The binder covered a surface of a LexA family protein from Levilactobacillus where helices, carrying tyrosines and small polar residues, met loops presenting proline, methionine and exposed backbone. Every structure and binding effect described here was computed, and none was measured.

Target sequence: MTNPNLIAVLAAVDRLIREHGYSPSVREIGELAGYTSSSMIYDRITALYEADCITYMPMQTRTIRVTSKGKRVLKEAEIHAN

Starting antibody Fv: VH: EVQLVESGGGLVKPGGSLKLSCTASGFTISKHNMSWVRQTPEKRLEWVAFIDSKTGSTYYPDTVKGRFTISRDNAENTLYLQMSSLKSEDTAIYYCARVNLYTIKYWGLGTTLTVSS VL: DIQMTQSPSSLSASLGGRVTITCKASQDIEEYIAWYQHKPGKGPRLLIHYANSLAPGIPSRFSGSGSGRDYSFSISNLEPEDVATYYCLQYHNGFSFGAGTKLELK

Here is the predicted structure of the unmutated complex.
Amino acid sequence: MTNPNLIAVLAAVDRLIREHGYSPSVREIGELAGYTSSSMIYDRITALYEADCITYMPMQTRTIRVTSKGKRVLKEAEIHAN
Amino acid sequence: EVQLVESGGGLVKPGGSLKLSCTASGFTISKHNMSWVRQTPEKRLEWVAFIDSKTGSTYYPDTVKGRFTISRDNAENTLYLQMSSLKSEDTAIYYCARVNLYTIKYWGLGTTLTVSS
Amino acid sequence: DIQMTQSPSSLSASLGGRVTITCKASQDIEEYIAWYQHKPGKGPRLLIHYANSLAPGIPSRFSGSGSGRDYSFSISNLEPEDVATYYCLQYHNGFSFGAGTKLELK
């Protein structure tokens, strides 16, 4: 995965889970990733799910987790150094 | 443009079966969570089926579990609702719905099922 | 299951006016609420999602607000095309709809 917008959202999810100890809300992800439109955040999170970078429980919020693939994508992109 | 067109509604006797179809255009059905939602004669909206885009896992409320089956044919870009053991309280307009992560973003035109003796 | 109590069941208002519809959830839904417009013979149309975010192409005279269990939806500068039934949907856990509000013009 090389889309910088998707990597930024994935990094925000990973950081929020690491710092808070629980799955972030869509609003929290958007705030950290610098988006003003939650429609764009929904689309980005959906794309990360399709790419196997995150999991979540359908029809339930607060269940997002970063997969092993998602963590490898972040490591390769070195997003944490930004 | 995203469009969802339901078909297959009609009149069925209690205990009968019917299969609804929803043809999608403007997007690939296998890339999106999909749902069926019905509007009762009392104008209430009720979710009746959900399919996860990635895993194909299906979910149902207790009111229809065991009687309704959601499925899709990705080659035809079509969503289905197989209904059996139909009851009078299943009488409704049935909508196909595209879900954007958590919420319903697009709805179809609706198809009417009437269950009467 | 999360129950949504929508008020009022019907409204009558004048062109150019303002209306407000409320939904109260039986528990905290963390702003995971959407608002839909429904006209006979058509599918519902998404207006607001995530409590206060306009859907693409929806005019800004539609708005939403609220938190916790208490949410509001408003239409300002009412136009004839706004005659419809309006529904809230919570999507925090499962899908639960409000009973709807029928809007008529005087």

Numbering runs sequentially along each chain, with H: marking the heavy chain, L: the light chain and no prefix the target. At the outset, CDR-H3 lay among V26, Y42, I45 and Y56, CDR-H2 covered Y49 and P58, and the light chain reached R27, S38 and the M59–R62 loop. Each candidate was built on the running best, initially this Fv, and compared with it.

The interaction made by the H:N100D, L:Y50F variant was predicted to lose strength. The aspartate in CDR-H3 drew closer to Y42 and T46, while the CDR-L2 phenylalanine gave up a hydrogen bond to the R27 backbone. That lost bond, or the new charge, may have outweighed the added packing.

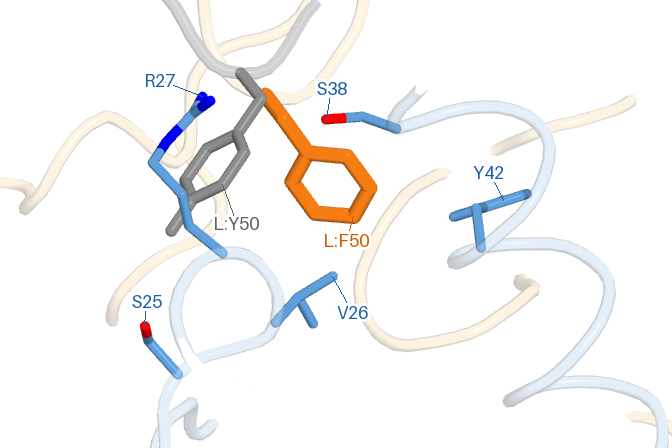
L:Y50F is shown near V26, R27 and Y42, with the old side chain gray, the new one orange and target residues blue. Only one of the repeated predictions is pictured each time, with dashes for its possible hydrogen bonds; the text follows the consensus of the predictions, so the two can differ.

With H:Y102R and L:S53N, the modelled binder bound much less readily. Arginine reached the Q60 backbone but left V26 and T61, which the tyrosine had covered. Although asparagine added bonds at S38 and S39, a flexible, charged chain probably substituted poorly for the CDR-H3 ring.

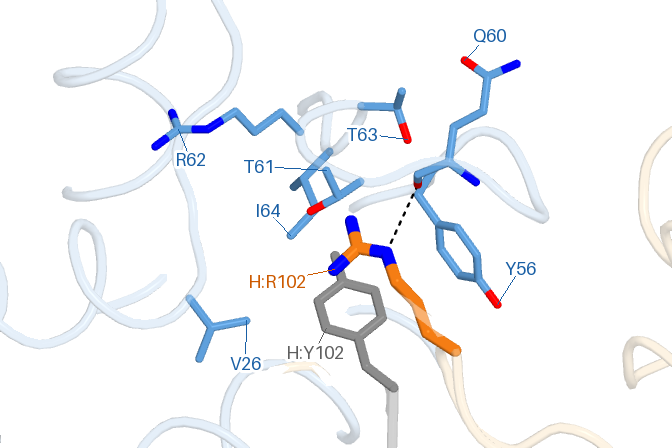
H:Y102R is shown with V26, Y56, Q60 and T61.

The short version for H:K31Y with H:D52L: likely worse binding. Position H:31 only grazed E50 either way. Leucine kept P58 but lost the aspartate's hydrogen bond and packing with Y49, making CDR-H2 the likelier source of the decline.

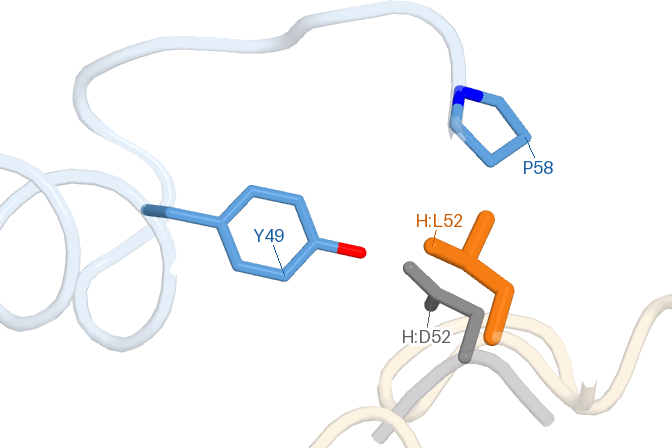
H:D52L is shown beside Y49 and P58.

The H:D52E, L:F95W variant kept about the predicted strength of the running best, which stayed in place. Glutamate preserved the Y49 hydrogen bond, and tryptophan lay against M59 as phenylalanine had, consistent with conservative replacements.

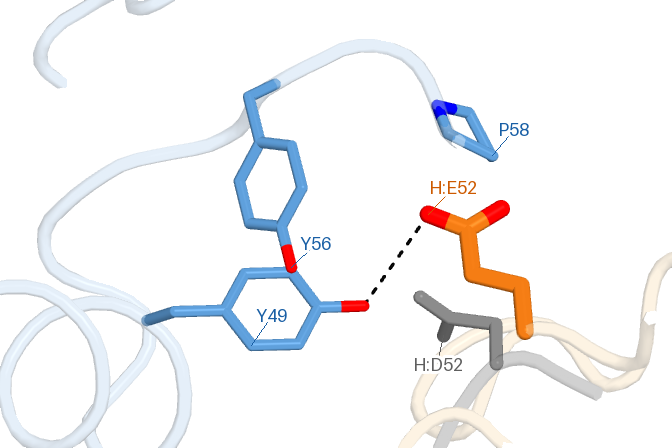
H:D52E is shown with Y49, Y56 and P58.

Given H:D52S and L:S53D, the binder was expected to bind much as before. Serine dropped the Y49 hydrogen bond, while aspartate added one to the S38 backbone. Either the Y49 bond was dispensable or the changes offset each other.

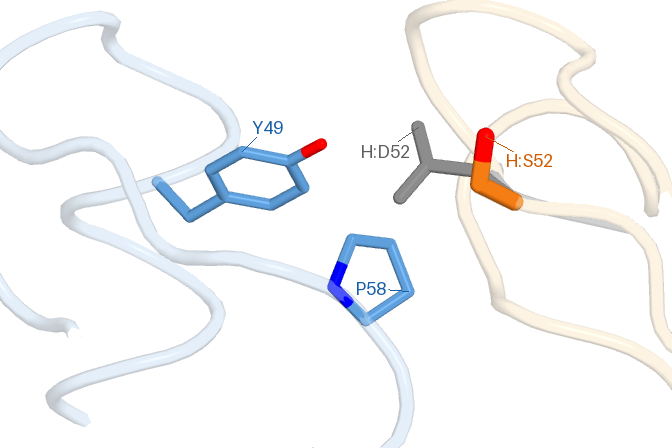
H:D52S is shown near Y49 and P58.

For H:K54Y with L:E30D, the prediction was worse binding. The shorter acid retained its salt bridge to R62. Tyrosine, however, lost the lysine's salt bridge to target D52 and its bond to the Y49 backbone, suggesting that positive charge mattered here.

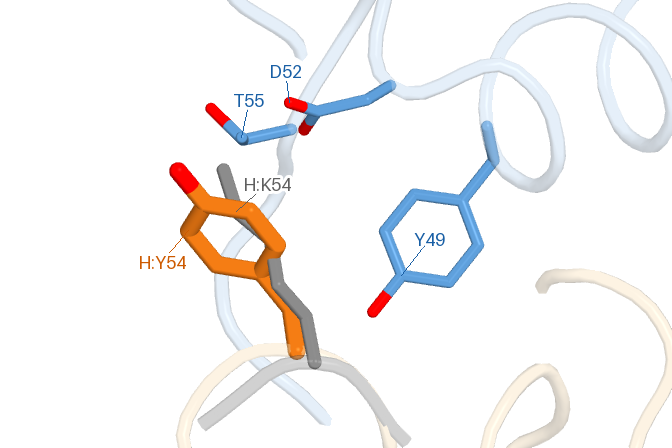
H:K54Y is shown with target Y49 and D52, the old binder overlaid on the new pose.

The H:L101F, L:Y32I variant lost a great deal of computed strength. Phenylalanine extended the leucine's hydrophobic contacts to V26 and I64, but H:Y102 lost V26, possibly through crowding. In CDR-L1, isoleucine could not supply the tyrosine's hydrogen bond to the V26 backbone.

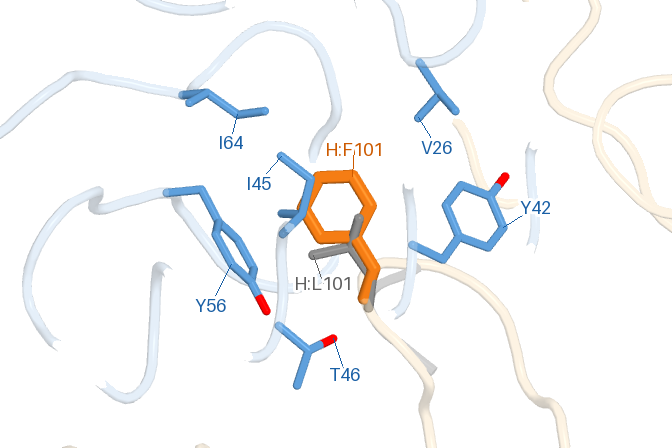
H:L101F is shown among V26, Y42, I45, Y56 and I64.

Carrying H:D52M and L:Y32W, the binder was predicted to bind far less readily. Methionine preserved packing but no hydrogen bond with Y49. Tryptophan bonded to T61 instead of the V26 backbone, and its bulk may explain why neighbouring contacts with V26 and R27 disappeared.

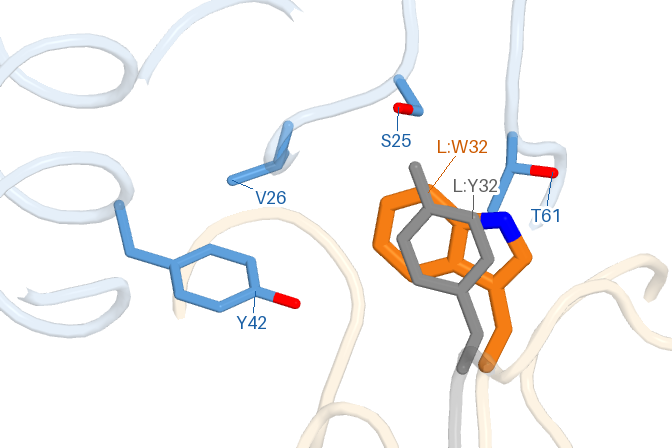
L:Y32W is shown with S25, V26 and T61.

H:K31L with L:Y91F came out as likely no change, leaving the running best in place. Position H:31 remained peripheral, and the CDR-L3 phenylalanine traded a hydrogen bond to Y42 for packing against it, so that hydroxyl seemed expendable.

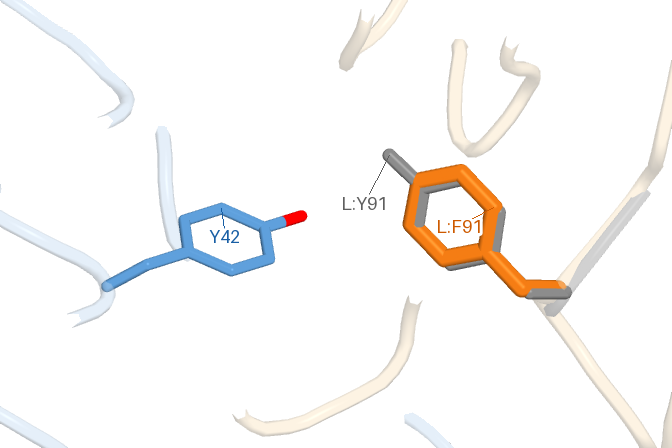
L:Y91F is shown beside Y42.

The L:Y32F, L:H49F variant made a weaker modelled interaction. The framework phenylalanine retained the histidine's contacts with S38, S39 and Y42. At L:32 the ring stayed against T61 but lost its bond to the V26 backbone, pointing tentatively to the missing hydroxyl.

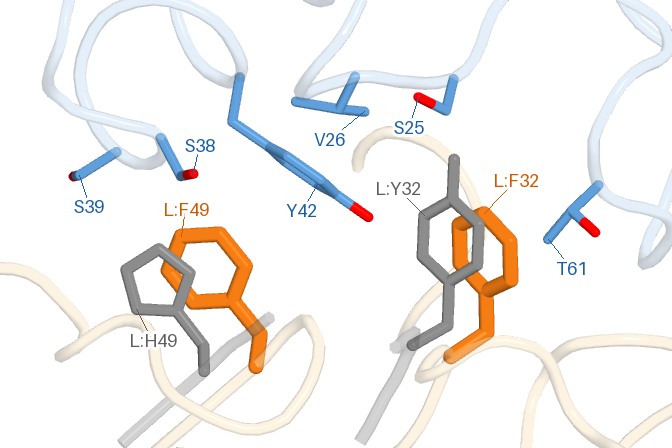
L:H49F and L:Y32F are shown with V26, S38, S39, Y42 and T61.

With H:Y102F and L:Y32R, the binder was expected to bind less readily. Phenylalanine kept Y56 but exchanged V26 and T61 for I64, while arginine bonded to T61. Both positions thus let go of V26, a plausible cost.

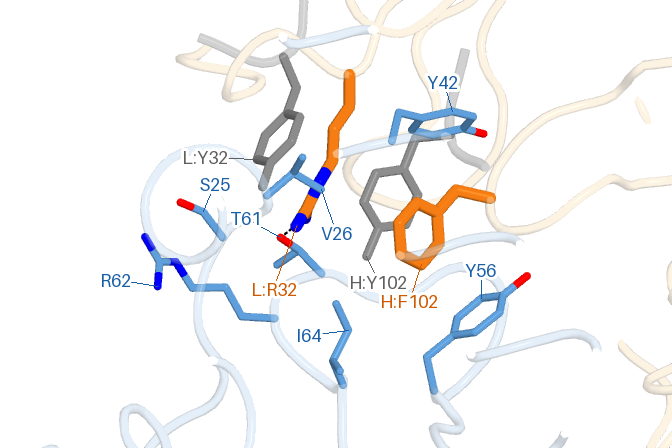
H:Y102F and L:Y32R are shown with V26, Y56, T61 and I64.

The short version for H:K105H with L:G94K: likely better binding, and both were carried forward. The faint CDR-H3 contact moved from D43 to Y42, and lysine kept glycine's backbone-to-backbone bond with M59. L:N52 gained a bond to R27, but the replaced residues' own contacts explained little.

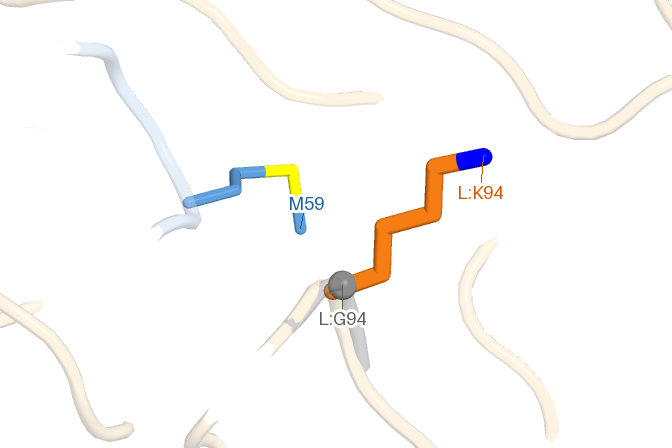
L:G94K is shown beside M59.

The H:D52Y, L:N93F variant lost predicted strength against the new running best. Tyrosine swapped the Y49 hydrogen bond for bonds to T55 and the Y56 backbone, and phenylalanine met Q60. Contacts with V26, R27 and S38 were lost elsewhere, suggesting that the larger rings shifted the binder.

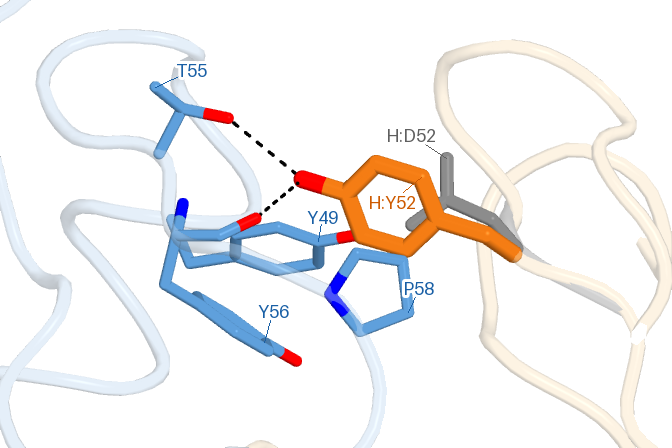
H:D52Y is shown with Y49, T55, Y56 and P58, the old binder overlaid on the new pose.

Given H:N33H and L:Y50E, the modelled binder bound more readily and became the running best. The CDR-H1 histidine preserved asparagine's bond to Y56 while adding packing against Y49. Glutamate gained a hydrogen bond to Y42, and its charge may have suited nearby R27. Either replacement could have driven the gain.

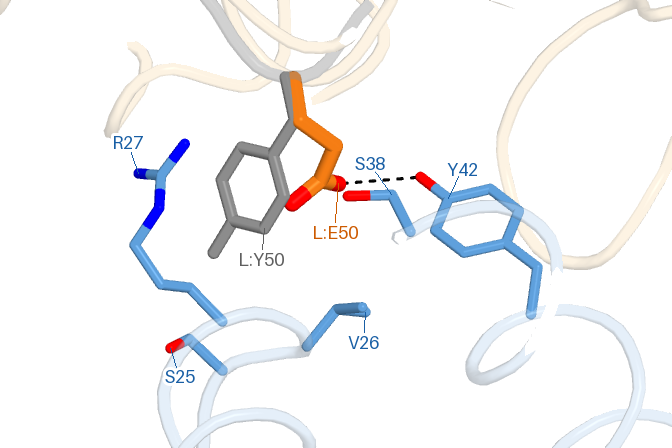
L:Y50E is shown with V26, R27 and Y42.

For H:K54L with L:Y32W, the prediction was far worse binding. Leucine made no lasting target contact, forfeiting both Y49 and the salt bridge to target D52. Tryptophan again traded the V26 backbone bond for one to T61, so both replacements plausibly hurt.

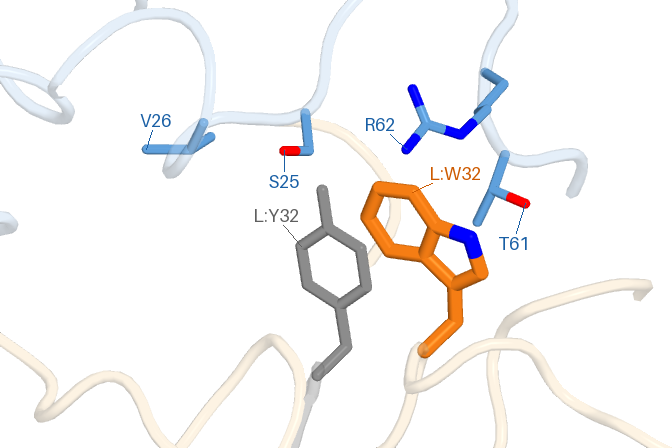
L:Y32W is shown with S25, V26, T61 and R62.

The H:Y102H, L:F95M variant gained computed strength and took over as the running best. Histidine left V26 but held Y56 and T61, and it added packing and a hydrogen bond to the backbone at P58. Methionine only brushed M59, where H:Y59 now made contact. A compact polar ring may have fitted this loop better than tyrosine.

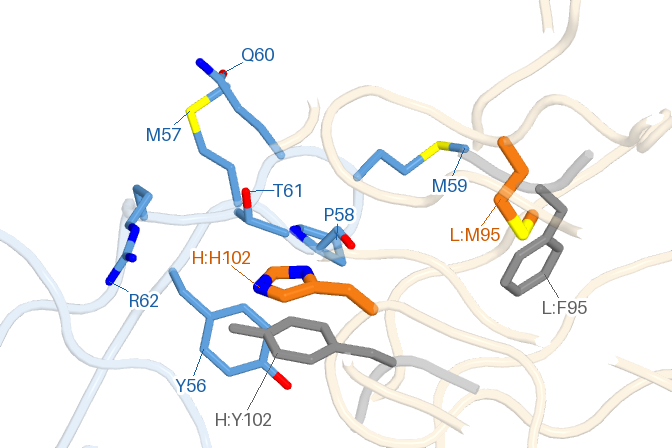
H:Y102H and L:F95M are shown with Y56, P58, M59 and T61.

Carrying H:Y59L and L:N93R, the binder was expected to bind as before, and neither was kept. Leucine added P58 to its M59 contact, and arginine reached Q60 and the T61 backbone. These gains were perhaps cancelled as H:H33, H:D52 and H:H102 lost interactions with P58.

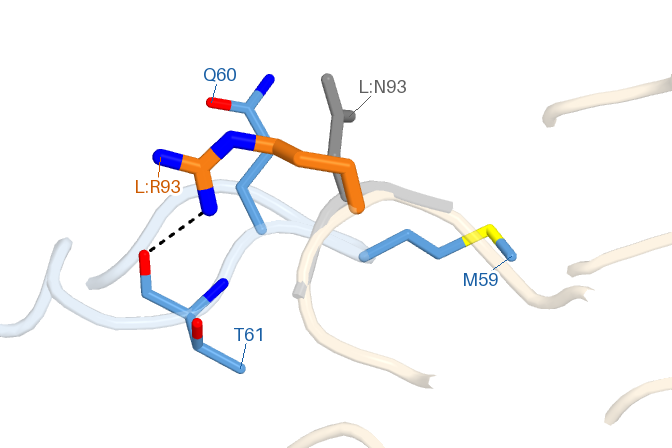
L:N93R is shown with M59, Q60 and T61.

L:Y91W with L:K94R came out as likely worse binding. Arginine reproduced the lysine's M59 contacts. Tryptophan, replacing a tyrosine that by then scarcely met the target, reached M59 and the P58 backbone. Its bulk may have caused the accompanying losses, between the heavy chain and P58 and between the L:H92 backbone and T61.

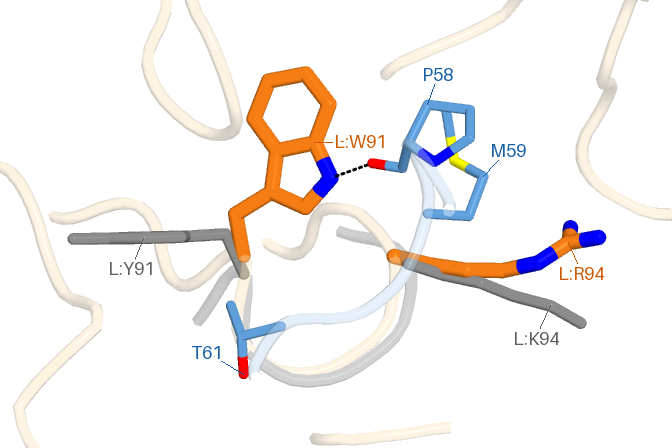
L:Y91W and L:K94R are shown with P58, M59 and T61.

The best design overall combined H:N33H, H:Y102H, H:K105H, L:Y50E, L:G94K and L:F95M. It was predicted to bind far better than the start, with a confidently modelled interface.

Its sequence: VH: EVQLVESGGGLVKPGGSLKLSCTASGFTISKHHMSWVRQTPEKRLEWVAFIDSKTGSTYYPDTVKGRFTISRDNAENTLYLQMSSLKSEDTAIYYCARVNLHTIHYWGLGTTLTVSS VL: DIQMTQSPSSLSASLGGRVTITCKASQDIEEYIAWYQHKPGKGPRLLIHEANSLAPGIPSRFSGSGSGRDYSFSISNLEPEDVATYYCLQYHNKMSFGAGTKLELK

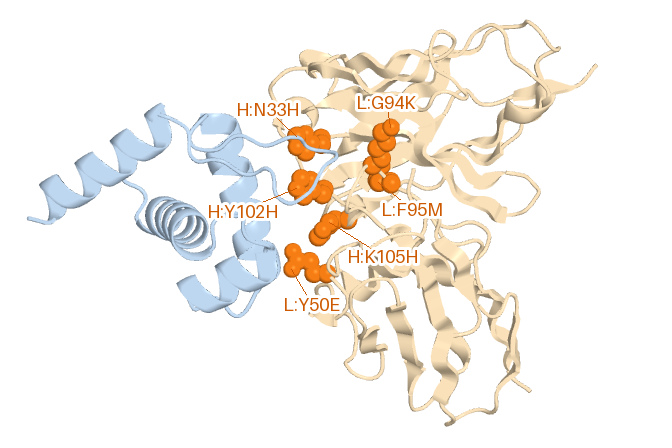
The whole final complex is shown with the target pale blue, the binder pale orange and changed side chains as orange spheres.

Because replacements came in pairs, preferences at single positions remained inferences. At the centre, the predictions favored leucine at H:101 against Y42, I45 and Y56, with histidines at H:33 and H:102 combining packing and hydrogen bonding around Y56 and P58. H:W47, H:F50 and H:Y59 supplied aromatic cover for M59, while the backbones of L:92 and L:94 paired with the same loop.

Around the rim, the predictions favored complementary charge: lysine at H:54 for target D52, and acids at L:30, L:31 and L:50 near R62 and R27. Position H:52 accepted aspartate, glutamate or serine. Tyrosine was best retained at L:32, where every replacement accompanied a decline, although its hydrogen bond had moved to R62 in the final model. The changes to avoid were hydrophobic or aromatic residues at H:52 and H:54, arginine or phenylalanine at H:102, and larger rings at H:101, L:32 and L:91, whose added contacts came with losses elsewhere.